The target is nucleoside 2-deoxyribosyltransferase from Vibrio.

Target sequence: MNRSIFLATTITSLIDAQGRFVEEERHKLEYILRTLRVETGLEVFCAIEREKWGEELMTGEVCTSLDFIGLDNADYVVALPANSYGVHVELGWASALKKPMTIILSASEGAKSPLIEGLGTMCDVNYQVCSEAAPIPSMKEWDAILPSVIQHVSREFKRTAA

Starting minibinder sequence: IREWFGMNRRELEALLVEMQEDLAAYKEENGDSPAAKKTAREARDYIEVVEELIKSRRKKERERGLQ

Predicted starting complex, target first:
């Protein structure tokens, strides 16, 4: 049985007028996906990758269903909430399902929510802070965060191993 | 879709076969027009929901068998 990570990212605000995910943000997410897959050895679920970066967007009822199933099946969550309504919904699901997670917050005053800042009272949250005001961290910022994610994942999977 | 979440694995597998047969018949009868391709793609998306539900049920069954 292969364990998985659910990557929750802002999508809608990063779709351009042609219906395509913005190229620079796509490169940052691809780097995050690649490094997570390589360093953890786990499958990584990413909704916008599933939908071909905008070329094969799914209806709301289909994407909601697949996102919930993917999250329910996940063993860990990495979240980039920014001011995305979709990520906030997914964090609500994740916390209710008691998923361990990393939440990456911007140091800027962007999209902070008291419920996101307080999720750690309800479930096991590794809070990380990105100094940039972007919804997806740069490769440099992600490289600085990644070791804490790997460490938290390793501790959680050691705790649940038989 | 809501109904599908309440189904067990065997029910979902039977549904999957039916949906796959319906899609195949649709493609055979309707060809490759842009409208037919769009309909087929939408059907494939719903099939994916059922496929992922089946995987989810199998994962939970294995977890119970390990306990």
């Amino acid at each position: 049985m292969n364990r998985s990570i659910f990557l929750a990212t802002t999508i809608t605000s990063l779709i351009d007028a042609q219906g395509r995910f913005v190229e620079e943000e796509r490169h940052k997410l691809e780097y995050i996906l690649r490094t997570l897959r390589v360093e953890t050895g786990l499958e990584v679920f990413c909704a916008i990758e599933r939908e071909k970066w905008g070329e094969e967007l799914m209806t709301g009822e289909v994407c909601t269903s697949l996102d919930f199933i993917g999250l329910d099946n996940a063993d860990y969550v990495v979240a980039l909430p920014a001011n995305s309504y979709g990520v906030h919904v997914e964090l609500g699901w994740a916390s209710a399902l008691k998923k361990p997670m990393t939440i990456i917050l911007s140091a800027s005053e962007g999209a902070k929510s008291p419920l996101i800042e307080g999720l750690g009272t309800m479930c096991d949250v590794n809070y990380q802070v990105c100094s940039e005001a972007a919804p997806i961290p740069s490769m440099k910022e992600w490289d600085a965060i990644l070791p804490s994610v790997i460490q938290h994942v390793s501790r959680e999977f050691k705790r649940t191993a038989a | 879709i809501r109904e599908w979440f309440g189904m067990n694995r065997r029910e979902l597998e039977a549904l999957l076969v039916e949906m796959q047969e319906d899609l195949a018949a649709y493609k055979e009868e309707n060809g490759d027009s842009p409208a037919a391709k769009k309909t087929a793609r939408e059907a494939r998306d719903y099939i994916e929901v059922v496929e992922e539900l089946i995987k989810s049920r199998r994962k939970k069954e294995r977890e119970r068998g390990l306990q």

All structures and binding effects described here are computed, and none is measured.

## Mutant 1

The replacements F5→T and D45→L are predicted to be highly detrimental to binding. In the starting binder, F5 on helix 1 rests against target S65, F68 and I69, while D45 on helix 3 meets target M58 and V62. The mutant cannot be placed reliably on the target, so its contacts are unknown. Threonine is plausibly too small and polar to stand in for the ring, but either replacement could be responsible.

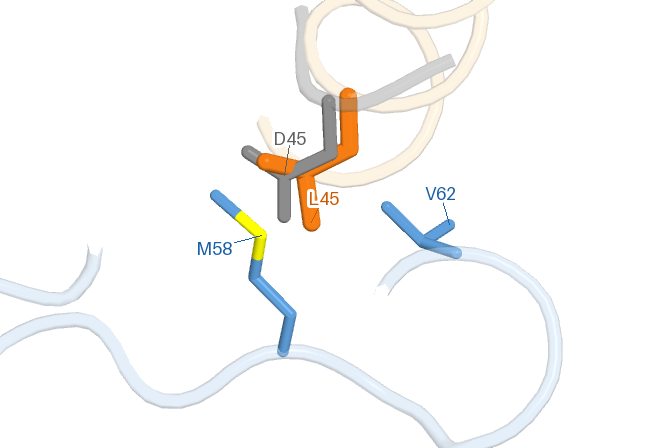
D45→L beside target M58 and V62, with the old side chain gray, the new one orange and target residues blue. Only one of the repeated predictions is pictured each time, with dashes for its possible hydrogen bonds; the text goes by what most predictions agree on, which may be fewer bonds.

## Mutant 2

Together, F5→W, D45→L and R62→F may render the binder less potent than the starting design, according to the prediction. Binder W5 and L45 keep their predecessors' partners, and F62 lies against target M1, which arginine only grazes. These contacts do not explain the loss, and the starting design is retained.

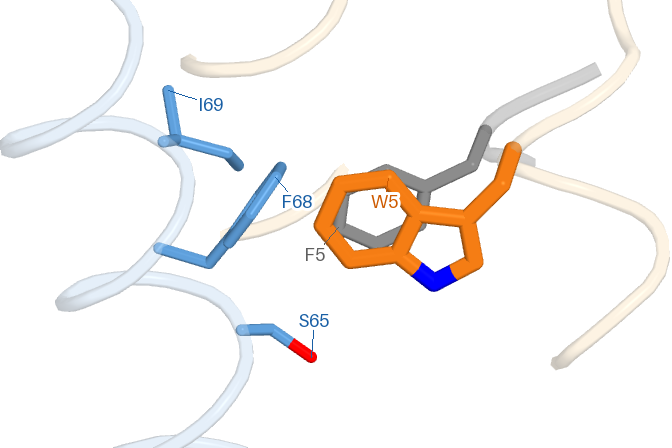
F5→W beside target S65, F68 and I69.

## Mutant 3

Against the starting design, the pair L53→Y and E63→M likely loses heavily on predicted binding. Binder L53 originally touches target I69, and E63 touches target M1. No dependable bound structure emerges for the mutant. One possibility is that the space beside target I69 suits leucine better than a larger, more polar ring.

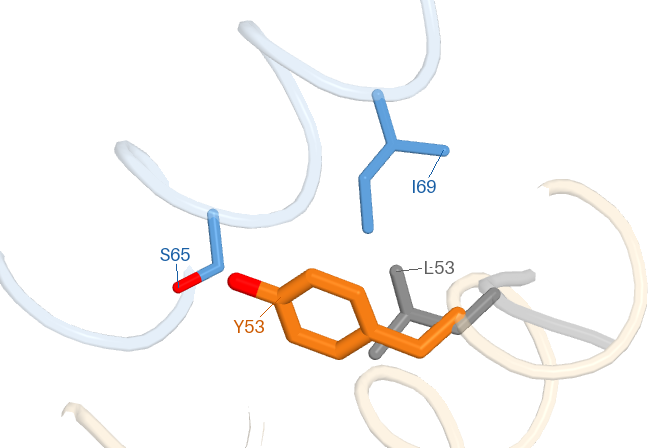
L53→Y beside target S65 and I69.

## Mutant 4

For binding, I1→L with S56→P is predicted to be roughly neutral. Binder L1 still contacts target E61, but P56 cannot make serine's hydrogen bond to target N73. Binder K59 also loses its links to target N73 and D75, and K60 its salt bridge to target D72, perhaps because proline disturbs the helix. The contacts do not show why these losses cost so little. Neither replacement is kept.

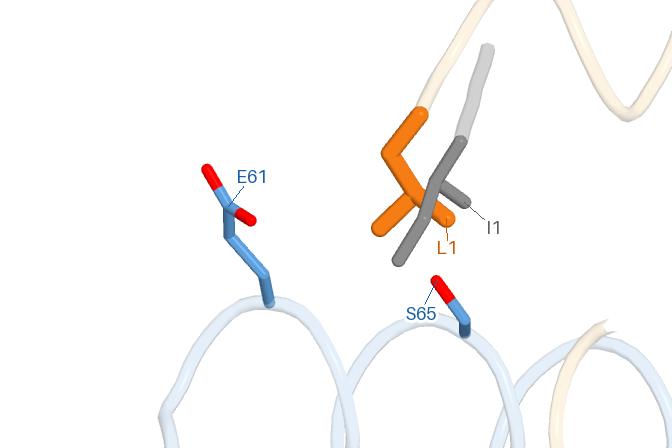
I1→L beside target E61 and S65.

## Mutant 5

Combining F5→L, E52→W and R62→K is expected to make the binder less potent than the starting design. Binder W52 keeps target L66 and I69 and adds F45 and G70, while K62, like arginine, only brushes target M1. Binder L5, however, has no stable partner. Losing the aromatic contact may outweigh the gains, which include a salt bridge from binder K55 to target E43.

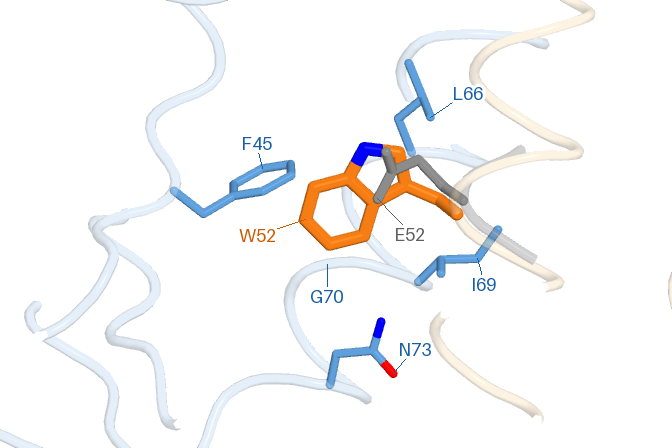
E52→W beside target F45, L66, I69, G70 and N73.

## Mutant 6

Against the starting design, L53→H with S56→A likely loses on computed binding. Binder H53 still meets target I69, but A56 lacks the hydroxyl that bonds to target N73. Farther away, binder I1 releases target E61, and F5 releases target S65 and I69. A polar ring at position 53 may unsettle this packing, although the two replacements cannot be separated.

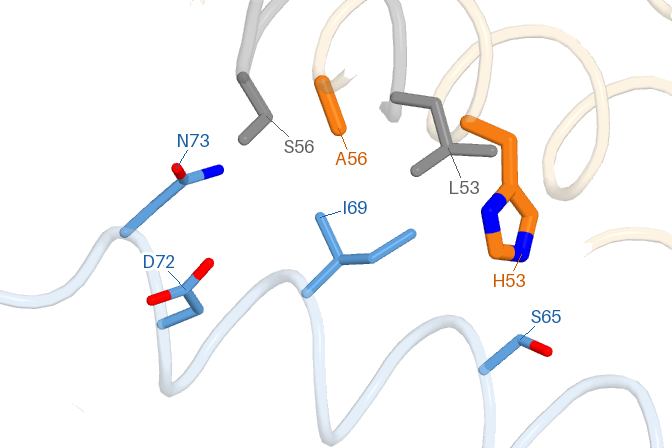
L53→H and S56→A beside target S65, I69, D72 and N73.

## Mutant 7

The pair I1→M and R41→K is predicted to be beneficial for binding. Binder R41 has no lasting contact, whereas K41 lies against target E56 and donates a hydrogen bond to the backbone of L57. Binder position 1 leaves target E61, which now forms a salt bridge with binder R2. These additions plausibly outweigh a lost bridge between binder K59 and target D75. This mutant becomes the best design so far.

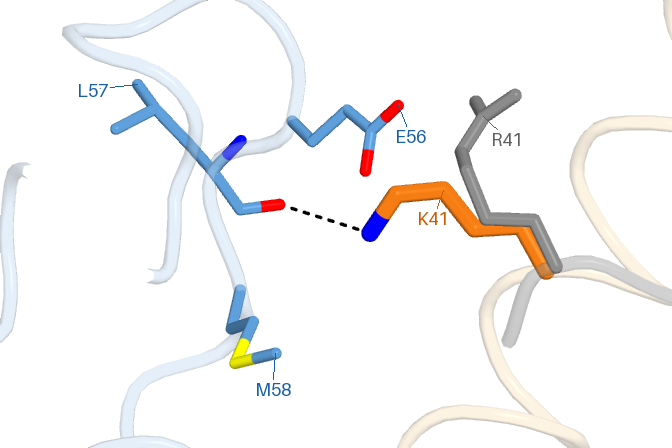
R41→K beside target E56, L57 and M58.

## Mutant 8

In the model, R2→M and E48→K render the binder more potent than the best design so far. Binder M2 gives up the bridge to target E61, but binder M1 now touches that residue, and K59 regains target D75. Position 48 contacts target L66 before and after. Lysine's hydrocarbon stem may suit that leucine, and its charge the generally acidic site. Both replacements are carried forward.

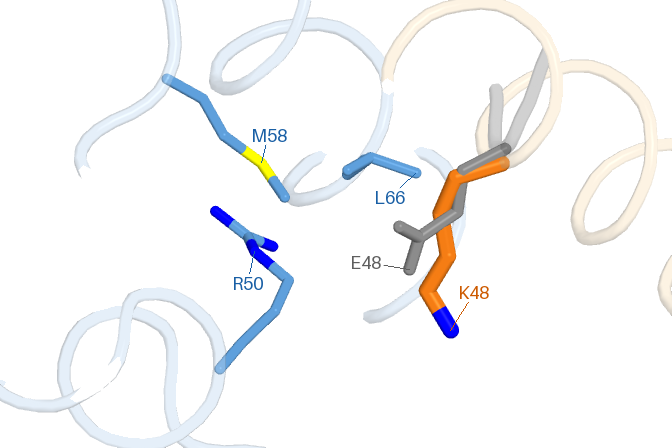
E48→K beside target R50, M58 and L66.

## Mutant 9

Against the best design so far, D45→E with K60→E likely loses by a wide margin in predicted binding. The salt bridge from binder K60 to target D72 gives way to two neighbouring negative charges, which should repel. Binder E45 still meets target M58 and V62, but K41 loses its hydrogen bond to target L57, so both ends of the interface may suffer.

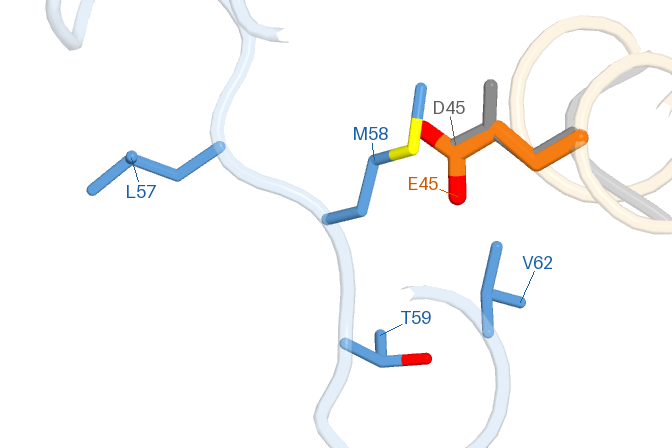
D45→E beside target L57, M58, T59 and V62.

## Mutant 10

For binding, the combination Y46→K, K59→L and E63→R is computed to be beneficial. Binder R63 forms a salt bridge with target D75, whereas E63 by this stage has no regular partner. Binder L59 surrenders lysine's bridge to that aspartate and settles against target N73. This exchange may more than repay the change at binder position 46, which loses a hydrogen bond to target E61 and most of its contact with V62. All three replacements are kept.

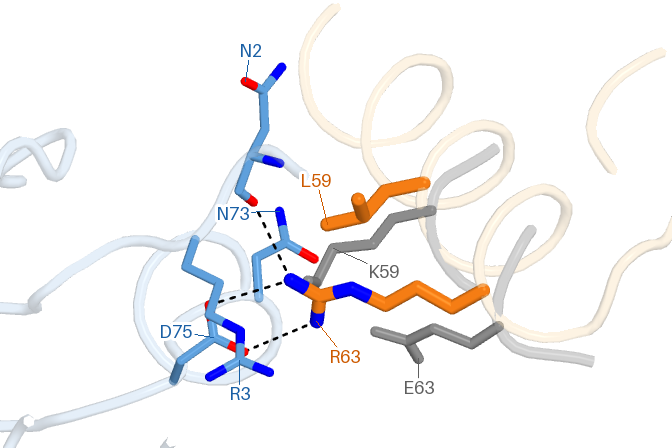
K59→L and E63→R beside target N2, R3, N73 and D75.

## Mutant 11

Introducing K46→I, V49→Q and L53→D is predicted to leave the binder far less potent than the best design so far. Beforehand, binder K46 only skims target V62, but V49 sits among target V62, S65 and L66, and L53 covers target I69. The mutant's placement is too uncertain to assign contacts. Burying an amide and a charge against this largely nonpolar surface is a probable cause.

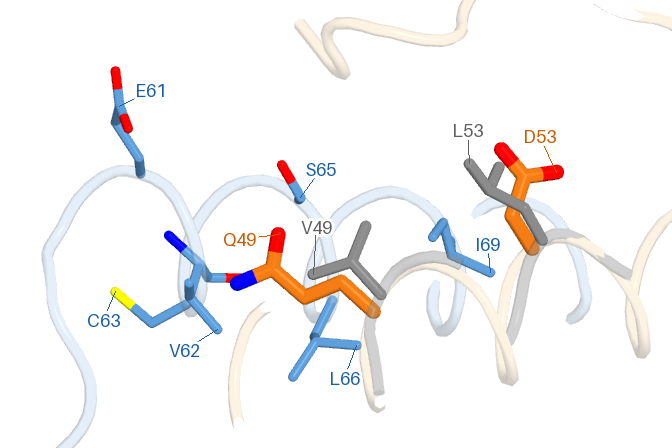
V49→Q and L53→D, laid onto the earlier design's pose, near target V62, S65, L66 and I69.

## Mutant 12

Against the best design so far, K60→S with R63→E likely loses heavily on modelled binding. The salt bridges to target D72 and D75 both disappear, and neither new side chain finds a stable partner. Serine is short and uncharged, and glutamate shares the aspartates' charge, which suggests that this end of the binder needs positive residues.

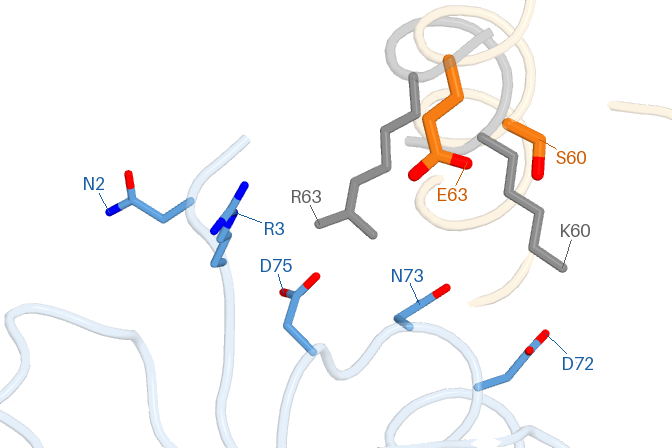
R63→E and K60→S beside target N2, R3, D72, N73 and D75.

## Mutant 13

The predicted effect of A40→V and E52→A on binding is about neutral. Binder position 40 makes no persistent contact in either form. Binder A52 keeps target I69 but loses L66, K48 lets go of target R50 and L66, and L59 gains target M1. Glutamate therefore seems dispensable at position 52, although the best design so far stays unchanged.

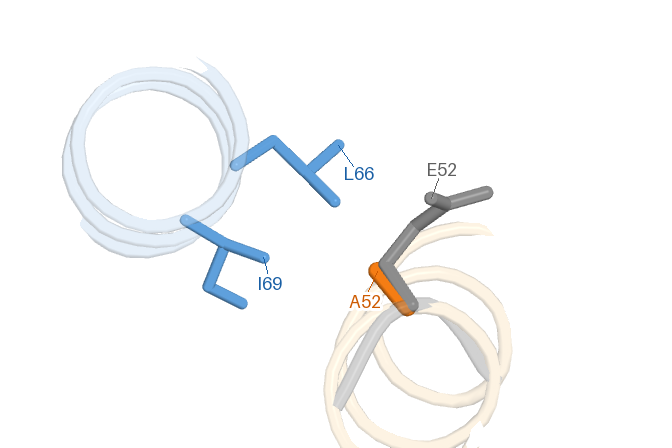
E52→A beside target L66 and I69.

## Mutant 14

By prediction, R44→P, K46→H and K60→F may render the binder less potent than the best design so far. Binder F60 touches target D72 but cannot pair with its charge, and H46 remains at the fringe of target V62. Position 44 has no steady partner, yet proline there could distort helix 3, consistent with binder K41 losing target E56 and L57.

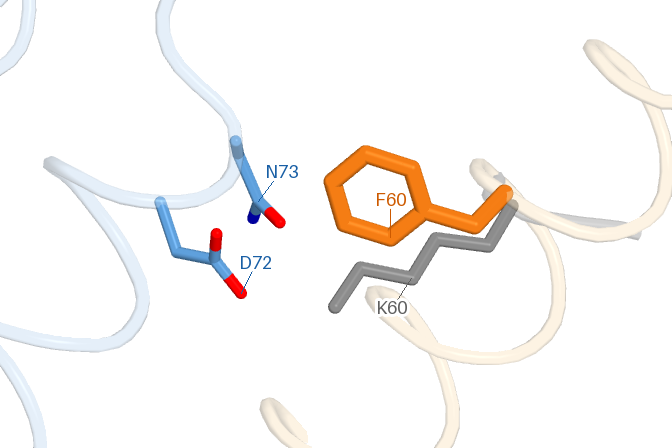
K60→F beside target D72 and N73.

## Mutant 15

Against the best design so far, D45→A with K48→N likely suffers a large loss in predicted binding. Binder A45 retains target V62 but not M58. Binder N48 only grazes target M58 and L66, whereas lysine rests on R50 and L66. Binder K41 again detaches from target E56 and L57. The shorter side chains apparently leave this region poorly packed.

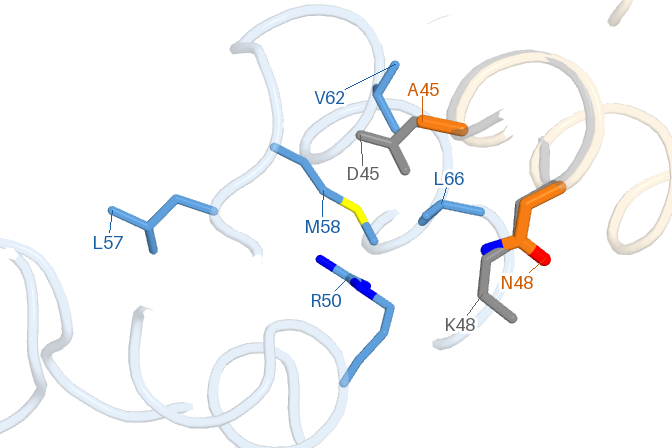
D45→A and K48→N beside target R50, L57, M58, V62 and L66.

## Mutant 16

For binding, M1→V with E52→M is predicted to be detrimental. Binder V1 preserves the contact with target E61, and M52 adds target F45 to L66 and I69. Meanwhile, binder K48 shifts from target R50 and L66 to M58. That rearrangement may cost more than the added nonpolar contact returns, though neither replacement is tested alone.

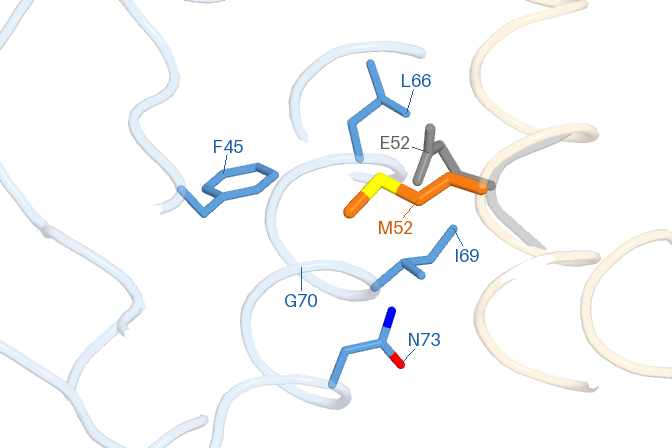
E52→M beside target F45, L66, I69, G70 and N73.

## The resulting design

The best design overall is mutant 10, which carries I1→M, R2→M, R41→K, Y46→K, E48→K, K59→L and E63→R. It is predicted to bind far better than the starting design, and its interface is modelled with confidence.

Final sequence: MMEWFGMNRRELEALLVEMQEDLAAYKEENGDSPAAKKTAKEARDKIKVVEELIKSRRLKERRRGLQ

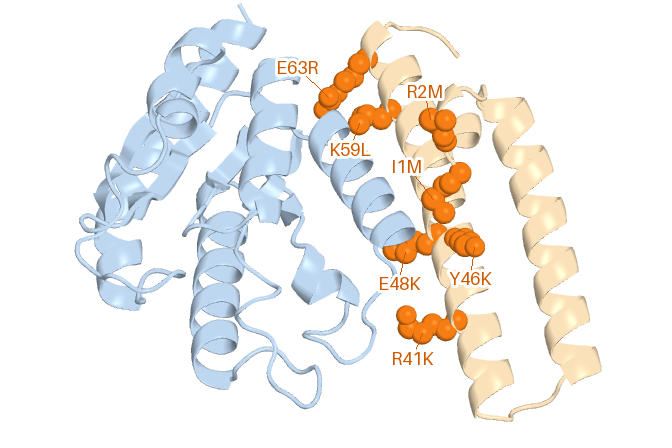
The final complex, with the target pale blue, the binder pale orange and side chains that differ from the start as orange spheres.

The predictions favor a nonpolar centre flanked by positive side chains, although the grouped replacements make each position's role an inference. At the centre, aliphatic V49 and L53 and aromatic F5 of the binder cover the target helix at V62, S65, L66 and I69. On one flank, binder K41 reaches the target loop at E56 and L57, D45 fits against target M58 and V62, and the long K48 spans target R50 and L66. On the other, binder K60 and R63 pair with target D72 and D75, while S56 and L59 meet target N73. Binder positions 46, 52 and 56 appear to tolerate some change.

The predictions disfavor polar replacements at binder positions 49 and 53, acidic or neutral residues in place of K60, and a return to glutamate at 63. Every mutant that replaces F5 or D45 also fares worse, so both are best retained. Extra hydrophobic bulk at position 52 adds contacts but brings no predicted benefit in the combinations tried.